A tryptophan in a loop of the Mth938 domain-containing protein from Neognathae was the most distinctive residue of the site studied here. Lysine, arginine and the chain's terminal cysteine also formed part of this surface, and the binder was a nanobody. Every structure and binding effect described below was a computational prediction, not a measurement.

Target sequence: MSSPEIASLSWGQMKVKGCSTTYKDCKVWPGGSRTWDWRETGTNHSPGVQPADLEEVVKKGVKTLVIGRGMSEALQVPQSTVDYLKRNGIDVLVLQTEKAVAEYNALAARGVQVGGVFHSTC

Starting nanobody: ELQLVESGGGLVQAGGSLTVSCAASGFTNTNNVMGWSRQAPGKERELVAYITNKGKTKYEDTVKGRFTISRDNAKNTLYLQMNSLKPEDTAMYYCARADLDSYGGAYWGQGTQVTVSG

Predicted complex (target, then binder):
């Protein structure tokens, strides 16, 4: 299963190639994508991304996980969340979302088993 | 009803200046980010600048030193002052807003056209 290309990003809108859904926030993994709904886990901009937000993507067996922390970088990523990924043997990249999408797509194009979670507003 | 309405676009000669504005109405939250994005013909929409309610700003590299984002919270208005305009700044300019305190919607307006000739 290959990691799908992120076809577009703008404020509050993301599209994944081969998927008809327009996302606000998005999880992607080799072979799939879906809405990243913070209400499922109780996530807010602070204290930020929780391991629970990442568990679904981690279970897909990714080697690298890219976190897009918002267009204005307002979404925090606590060290405990980074440590969770490291304990699972996963390389993590935490970037501003435009840069995160570019890096994710570059990794996907090279055949890396890359997943990601992306926040498309602040 | 929540609205963002841009105005102030137009035709301007290269090297000139223009200010675009965005009137926000119906919003009650105070902890938010507002910004400007632009879309040139045949290109994807790109973030130009943002400003928080506390005044923290950031700019895309190609506009640094030429563009200034500001906001007037009493008037619920966002501004973008564009100086030293170049033909490559030609685009539809969109106002954007998102809340920081709650998981909520993203908002934008219909845009205002800026055309830089010469």
């Amino acid at each position: 299963m290959s990691s799908p290309e992120i076809a577009s990003l703008s404020w509050g809108q993301m599209k994944v190639k081969g998927c008809s859904t327009t996302y606000k926030d998005c999880k992607v993994w080799p072979g799939g994508s879906r809405t990243w709904d913070w209400r499922e886990t109780g996530t807010n901009h602070s204290p930020g991304v929780q391991p629970a937000d990442l568990e679904e993507v981690v279970k897909k067996g990714v080697k690298t996980l890219v976190i897009g922390r918002g267009m204005s970088e307002a979404l925090q990523v606590p060290q405990s969340t980074v440590d969770y990924l490291k304990r699972n043997g996963i390389d993590v990249l935490v970037l501003q979302t435009e840069k995160a999408v570019a890096e994710y797509n570059a990794l996907a194009a090279r055949g890396v088993q890359v997943g990601g979670v992306f926040h498309s507003t602040c | 009803e929540l609205q963002l309405v841009e105005s102030g676009g137009g035709l301007v000669q290269a090297g000139g200046s223009l200010t675009v504005s965005c009137a926000a109405s119906g919003f009650t939250n105070t902890n938010n980010v507002m910004g400007w994005s632009r879309q040139a013909p045949g290109k994807e929409r790109e973030l130009v600048a943002y400003i928080t309610n506390k005044g923290k700003t950031k700019y895309e590299d190609t506009v640094k030193g030429r563009f200034t984002i500001s906001r007037d919270n009493a008037k619920n208005t966002l501004y973008l002052q564009m100086n030293s305009l170049k033909p490559e700044d030609t685009a539809m300019y969109y106002c954007a807003r998102a809340d920081l305190d709650s998981y909520g919607g993203a908002y934008w307006g219909q845009g205002t056209q800026v055309t830089v000739s010469g």

Residues were numbered sequentially along each chain, without an antibody scheme. Initially, the tryptophan, target W11, lay against binder V33, L47, A96, A98 and W108. In the binder's third variable loop, CDR3, L100 rested on target H45 and C122, Y103 lay along target D37, W38 and R39, and G104 made a backbone hydrogen bond to target K24.

## Mutant 1: positions 50 and 105

With Y to T at position 50 and G to Y at position 105, the binder was predicted to bind more avidly than the starting design. In CDR2, Y50 had packed against target S72 and hydrogen-bonded to its backbone, whereas T50 only grazed target W11. Y105, like the glycine, scarcely reached target K24.

The binder shifted, gaining backbone hydrogen bonds from R45 to target S10 and from S102 to target N44 while giving up some packing elsewhere. This repositioning may have supplied the gain, though neither mutation could be credited alone. Both were carried forward.

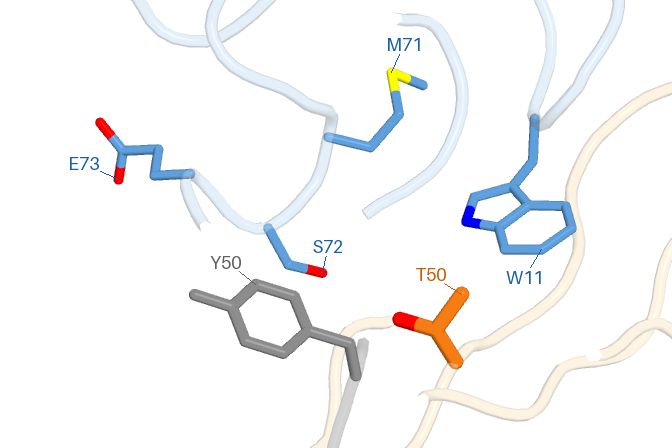
Y to T at position 50 near target W11, M71 and S72, with the old side chain gray, the new one orange and target residues blue. Throughout, dashed lines are the polar contacts of just the one model drawn; the text goes by what most predictions agree on, which may be fewer bonds.

## Mutant 2: position 101

In the modelled complex, the mutant with D to R at position 101 bound far less favorably than the best design so far. D101 had only brushed target N44 and H45, and the mutant could not be placed reliably, so contacts did not explain the loss. Aspartate was retained.

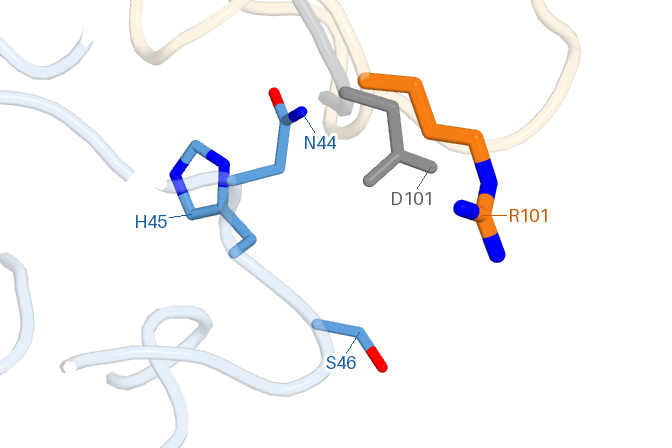
D to R at position 101 beside target N44, H45 and S46.

## Mutant 3: positions 50 and 102

With T to Y at position 50 and S to N at position 102, predicted binding improved. The restored Y50 made only glancing contact with target S72. S102 had formed a backbone hydrogen bond to target N44, which N102 merely skimmed, and binder Y103 lost its packing there. These contacts offered no clear reason for the gain. Both mutations were kept.

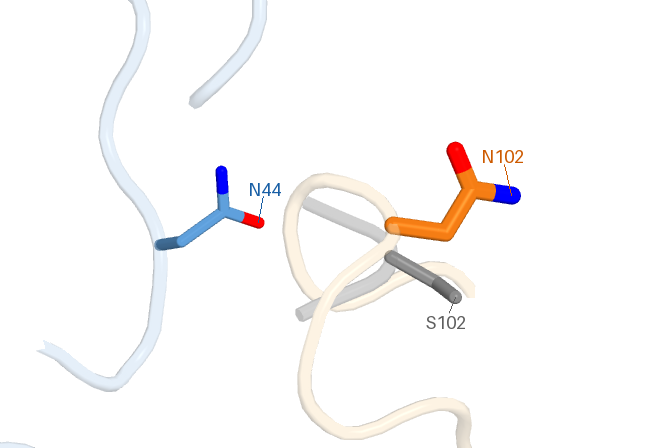
S to N at position 102 beside target N44.

## Mutant 4: positions 101 and 104

Versus the best design so far, the mutant with D to L at position 101 and G to Y at position 104 was predicted to bind far worse. D101 had hardly touched target N44, while the G104 backbone had bonded to target K24. No dependable structure emerged. A bulky ring may have disturbed that close backbone approach, but the leucine could also have contributed. Neither was kept.

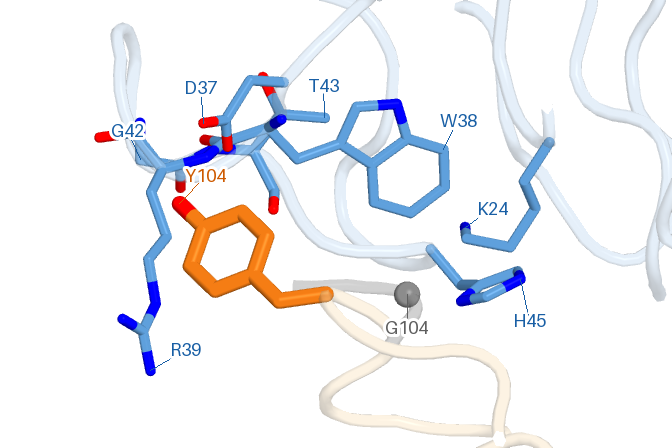
G to Y at position 104, overlaid on the earlier pose near target K24, W38 and R39.

## Mutant 5: position 100

When L to N at position 100 was introduced, computed affinity fell sharply. N100 kept the backbone hydrogen bond and packing with target H45 but lost leucine's contact with target C122. Changes elsewhere, including a new salt bridge from binder K58 to target E98, did not compensate. Because the two side chains are broadly similar in size, the result suggested that this spot suited a nonpolar group better than an amide, which is costly to remove from water. Leucine stayed.

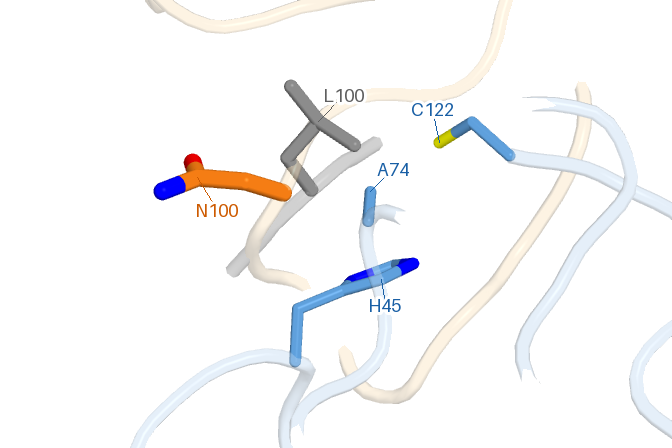
L to N at position 100 among target H45, A74 and C122.

## Mutant 6: position 103

For Y to F at position 103, the predicted binding outlook was roughly neutral. Like tyrosine, F103 lay against target W38, R39 and G42 and made a backbone hydrogen bond to target N44. Phenylalanine lacks only the hydroxyl, so that group appeared dispensable here. The design retained tyrosine.

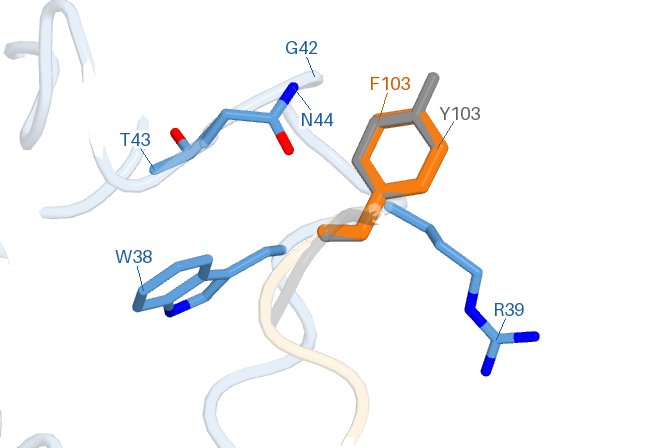
Y to F at position 103 beside target W38, R39, G42 and N44.

## Mutant 7: positions 100 and 103

With L to H at position 100 and Y to I at position 103, the binder was expected to bind much less avidly. L100 had covered target H45 and C122, and Y103 target W38, R39 and G42. The mutant's placement was uncertain. Added polarity at one position or loss of the flat ring at the other could have been responsible, and both mutations were dropped.

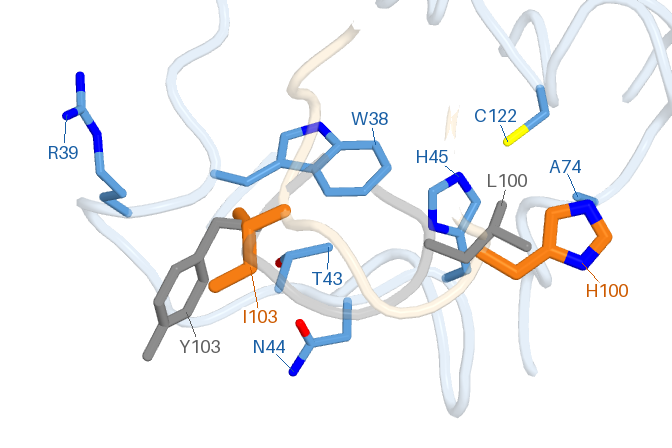
L to H at position 100 and Y to I at position 103 near target W38, R39, H45 and C122.

## Mutant 8: positions 103 and 106

In the computed complex, Y to D at position 103 with A to E at position 106 made binding far less favorable. Y103 had rested on the target helix bearing W38 and R39, and A106 on target K24. Although acids might seem suited to these basic neighbors, no reliable arrangement resulted, perhaps because burying charges cost more than pairing them returned. Neither mutation was retained.

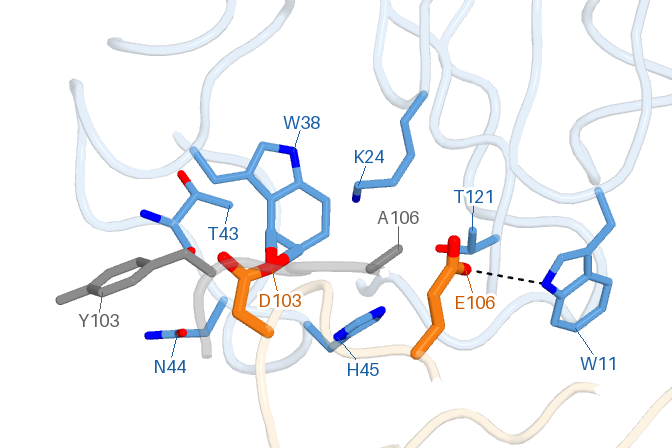
Y to D at position 103 and A to E at position 106 near target W11, K24, W38 and N44.

## Mutant 9: positions 104 and 105

With G to Y at position 104 and Y to L at position 105, predicted binding deteriorated greatly. In the best design so far, G104 bonded through its backbone to target K24, and Y105 both packed against and hydrogen-bonded to target R39. The new contacts could not be established, but leucine's side chain cannot form hydrogen bonds, and tyrosine may have crowded position 104. The pair was discarded.

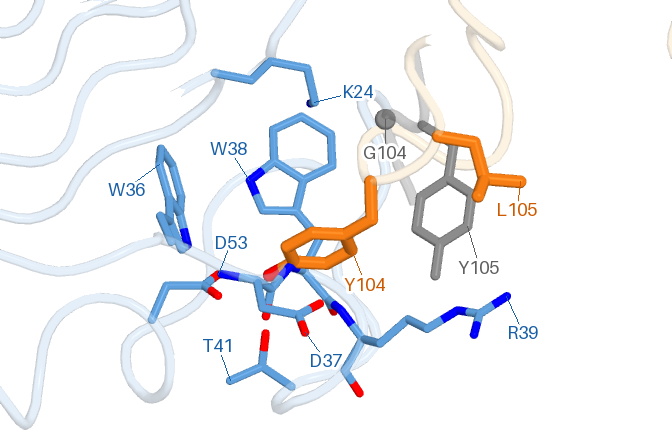
G to Y at position 104 and Y to L at position 105, overlaid on the earlier pose near target K24 and R39.

## Mutant 10: positions 100 and 102

Against the best design so far, L to F at position 100 with N to I at position 102 gave far worse computed binding. L100 had fitted against target H45 and C122, while N102 had lightly touched target N44. With no trustworthy structure, a ring too large for position 100 could not be distinguished from a branched isoleucine straining the loop. Neither was kept.

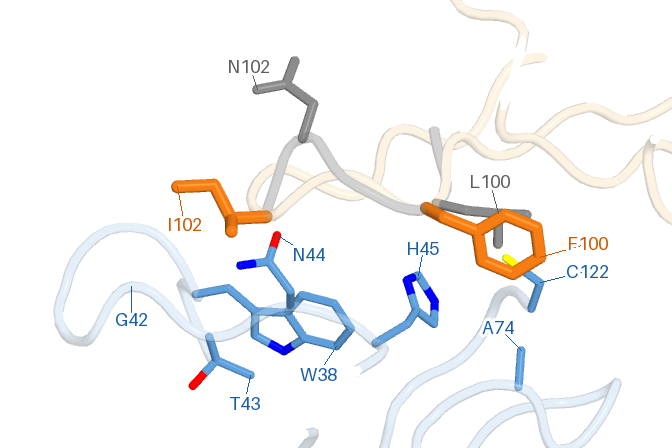
L to F at position 100 and N to I at position 102 near target N44, H45 and C122.

## Mutant 11: positions 96 and 103

When the binder received A to M at position 96 and Y to S at position 103, predicted affinity dropped steeply. M96 touched target W11, as alanine had. S103 made a backbone hydrogen bond to target K24 but lost tyrosine's contacts with target W38, R39, G42 and N44. Binder R45 and G104 also lost their backbone bonds. Removing the ring seemed the likelier cause, although it was not isolated. Both mutations were set aside.

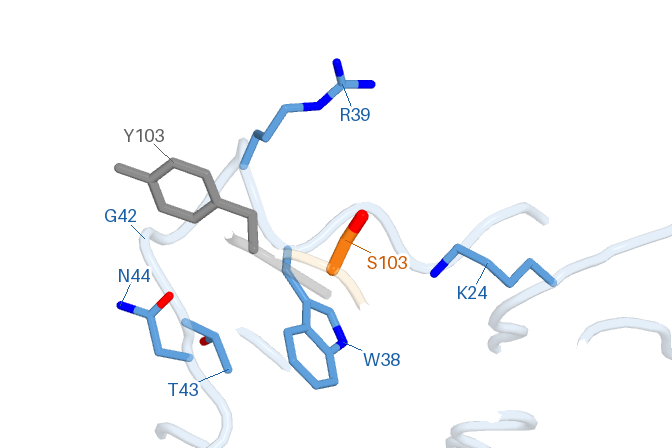
Y to S at position 103 near target K24, W38, R39 and N44.

## Mutant 12: positions 104 and 106

For G to R at position 104 with A to K at position 106, the computed binding outlook was strongly negative. Both small residues had contacted target K24, glycine through its backbone and alanine by packing. Their replacements yielded no credible pose. Long, positive side chains may have been both crowded and repelled beside a lysine, and neither was adopted.

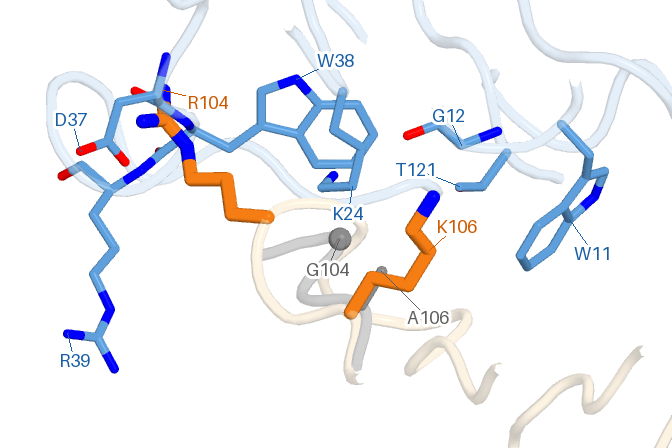
G to R at position 104 and A to K at position 106, overlaid on the earlier pose near target W11, K24 and R39.

## Mutant 13: positions 101 and 104

With D to F at position 101 and G to E at position 104, the binder was predicted to hold the target far less avidly. D101 had grazed target N44, and G104 had bonded to target K24; the mutant's contacts remained unresolved. Even a charge complementary to lysine may not have made up for glycine's compactness and flexibility, though F101 clouded that inference. The pair was dropped.

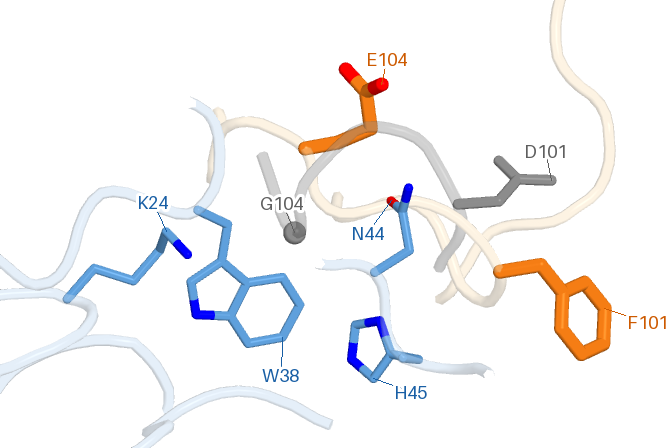
D to F at position 101 and G to E at position 104, overlaid on the earlier pose near target K24, N44 and H45.

## Mutant 14: positions 101 and 105

In the modelled complex, the mutant with D to N at position 101 and Y to E at position 105 bound more favorably than the best design so far. Position 101 stayed peripheral, now brushing target H45 as well as N44. E105 replaced tyrosine's hydrogen bond to target R39 with a salt bridge. Charge pairing plausibly helped, although neutralizing position 101 may also have mattered. Both were carried forward.

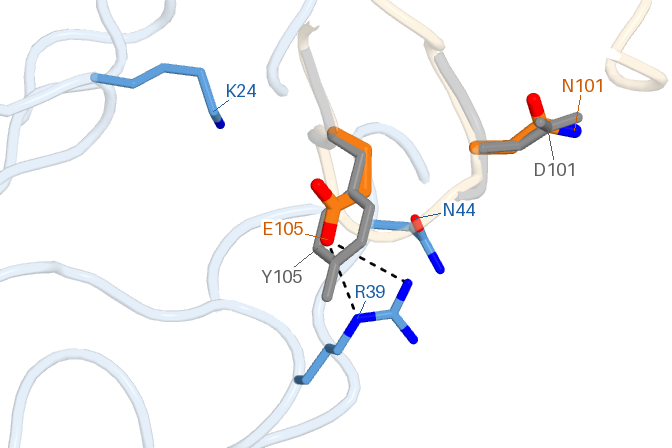
D to N at position 101 and Y to E at position 105 near target K24, R39 and N44.

## Mutant 15: position 106

With A to L at position 106, computed binding improved. Alanine had packed only against target K24, whereas leucine also reached target W11, G12 and T121. Binder A96 and W108 gave up their contacts with that tryptophan. The larger nonpolar side chain probably filled space between the indole ring and the lysine's hydrocarbon stem, and it was kept.

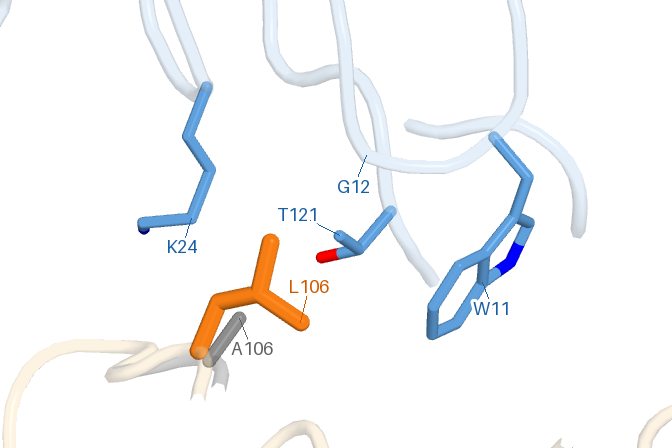
A to L at position 106 among target W11, G12, K24 and T121.

## Mutant 16: positions 33 and 100

Versus the best design so far, V to P at position 33 with L to Y at position 100 gave worse predicted binding. In CDR1, position 33 exchanged target C122 for W11. Y100 kept leucine's contacts and added target A74, but the binder shifted, losing backbone bonds from R45 to target S10 and from N102 to target N44. Those losses may have outweighed the new packing. Neither mutation was retained.

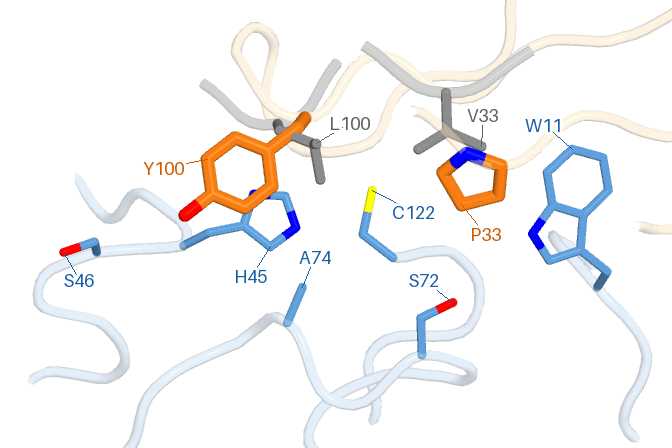
V to P at position 33 and L to Y at position 100 near target W11, H45, A74 and C122.

## Mutant 17: positions 101 and 104

When N to V at position 101 and G to L at position 104 were introduced, expected affinity fell greatly. V101, like asparagine, scarcely met target N44. L104 leaned on target R39 but lacked glycine's backbone bond to target K24. The binder moved, and its Y103 lost packing against that arginine, suggesting that leucine had displaced the loop. Both mutations were discarded.

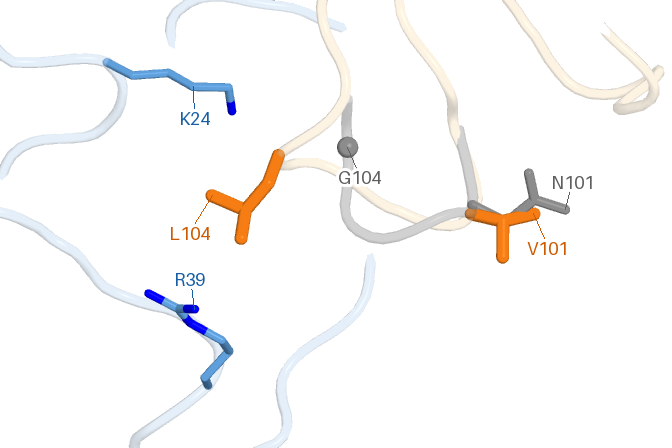
N to V at position 101 and G to L at position 104 with target K24 and R39, the old binder overlaid on the new pose.

## Mutant 18: positions 50 and 102

For Y to W at position 50 with N to M at position 102, the predicted binding outlook was very unfavorable. W50 pressed against target W11 and S72, which tyrosine had only skimmed, and M102 preserved the backbone bond to target N44. The contacts, which also increased elsewhere, did not explain the decline. Neither mutation was kept.

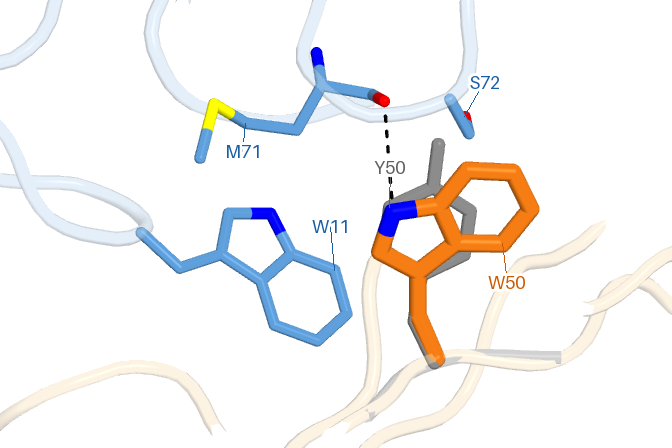
Y to W at position 50 near target W11, M71 and S72, the old binder overlaid on the new pose.

## Mutant 19: positions 50 and 103

With Y to R at position 50 and Y to K at position 103, the binder was expected to bind far less avidly. R50 replaced tyrosine's marginal contacts with a hydrogen bond to the backbone of target M71. K103 still lay along target W38 and R39 and bonded to target K24, T43 and N44, but no longer packed against target G42. Binder N102 and G104 lost their previous backbone bonds, so the new polar contacts may have come at the expense of the loop's fit. Both mutations were dropped.

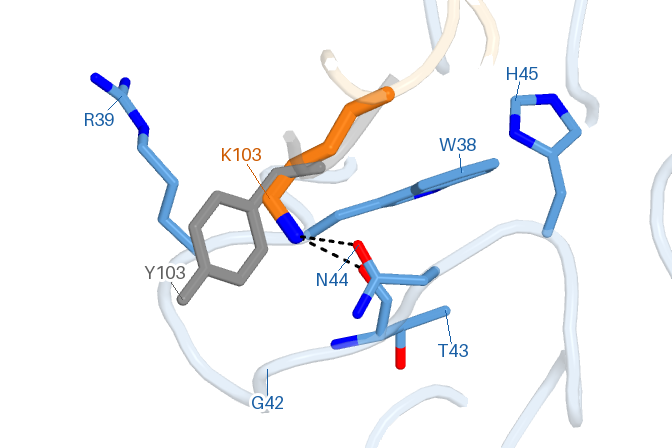
Y to K at position 103 near target W38, R39, T43 and N44.

## The resulting design and the target's preferences

Mutant 15 was the best overall and was predicted to bind far better than the starting nanobody. It carried D to N at position 101, S to N at position 102, G to E at position 105 and A to L at position 106.

Final sequence: ELQLVESGGGLVQAGGSLTVSCAASGFTNTNNVMGWSRQAPGKERELVAYITNKGKTKYEDTVKGRFTISRDNAKNTLYLQMNSLKPEDTAMYYCARADLNNYGELYWGQGTQVTVSG

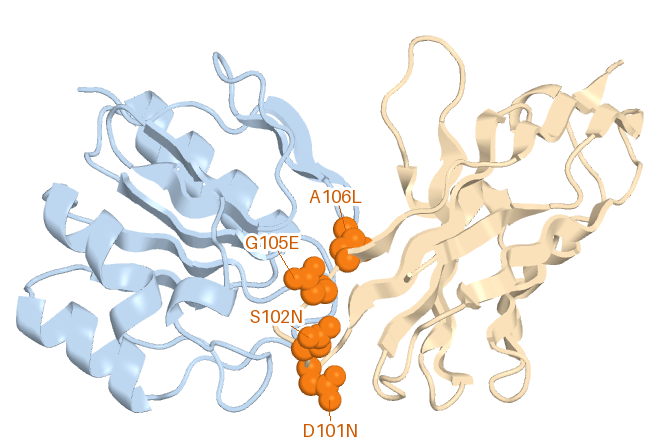
The final complex, with the target pale blue, the binder pale orange and side chains differing from the start as orange spheres.

The predictions favored an interface carried mainly by CDR3: leucine at position 100 against target H45 and C122, tyrosine or phenylalanine at 103 against target W38 and R39, and leucine at 106 against target W11 and K24. On the less direct evidence of paired mutations, they also favored glycine at 104, with its backbone bonded to target K24, glutamate at 105 opposite target R39, and small, polar asparagines at 101 and 102. The binder's framework supported this loop, with E44 forming a salt bridge to target K15, R45 bonding to target S10, and L47 resting on target W11.

The predictions disfavored asparagine at binder position 100 and arginine at 101. Every pair that removed the ring at 103, replaced glycine at 104, put a charge at 106, or put tryptophan or arginine at 50 also fared far worse. Overall, they favored added packing and charge pairing that left the loop's backbone hydrogen bonds in place, although extra contacts alone were no assurance of stronger predicted binding.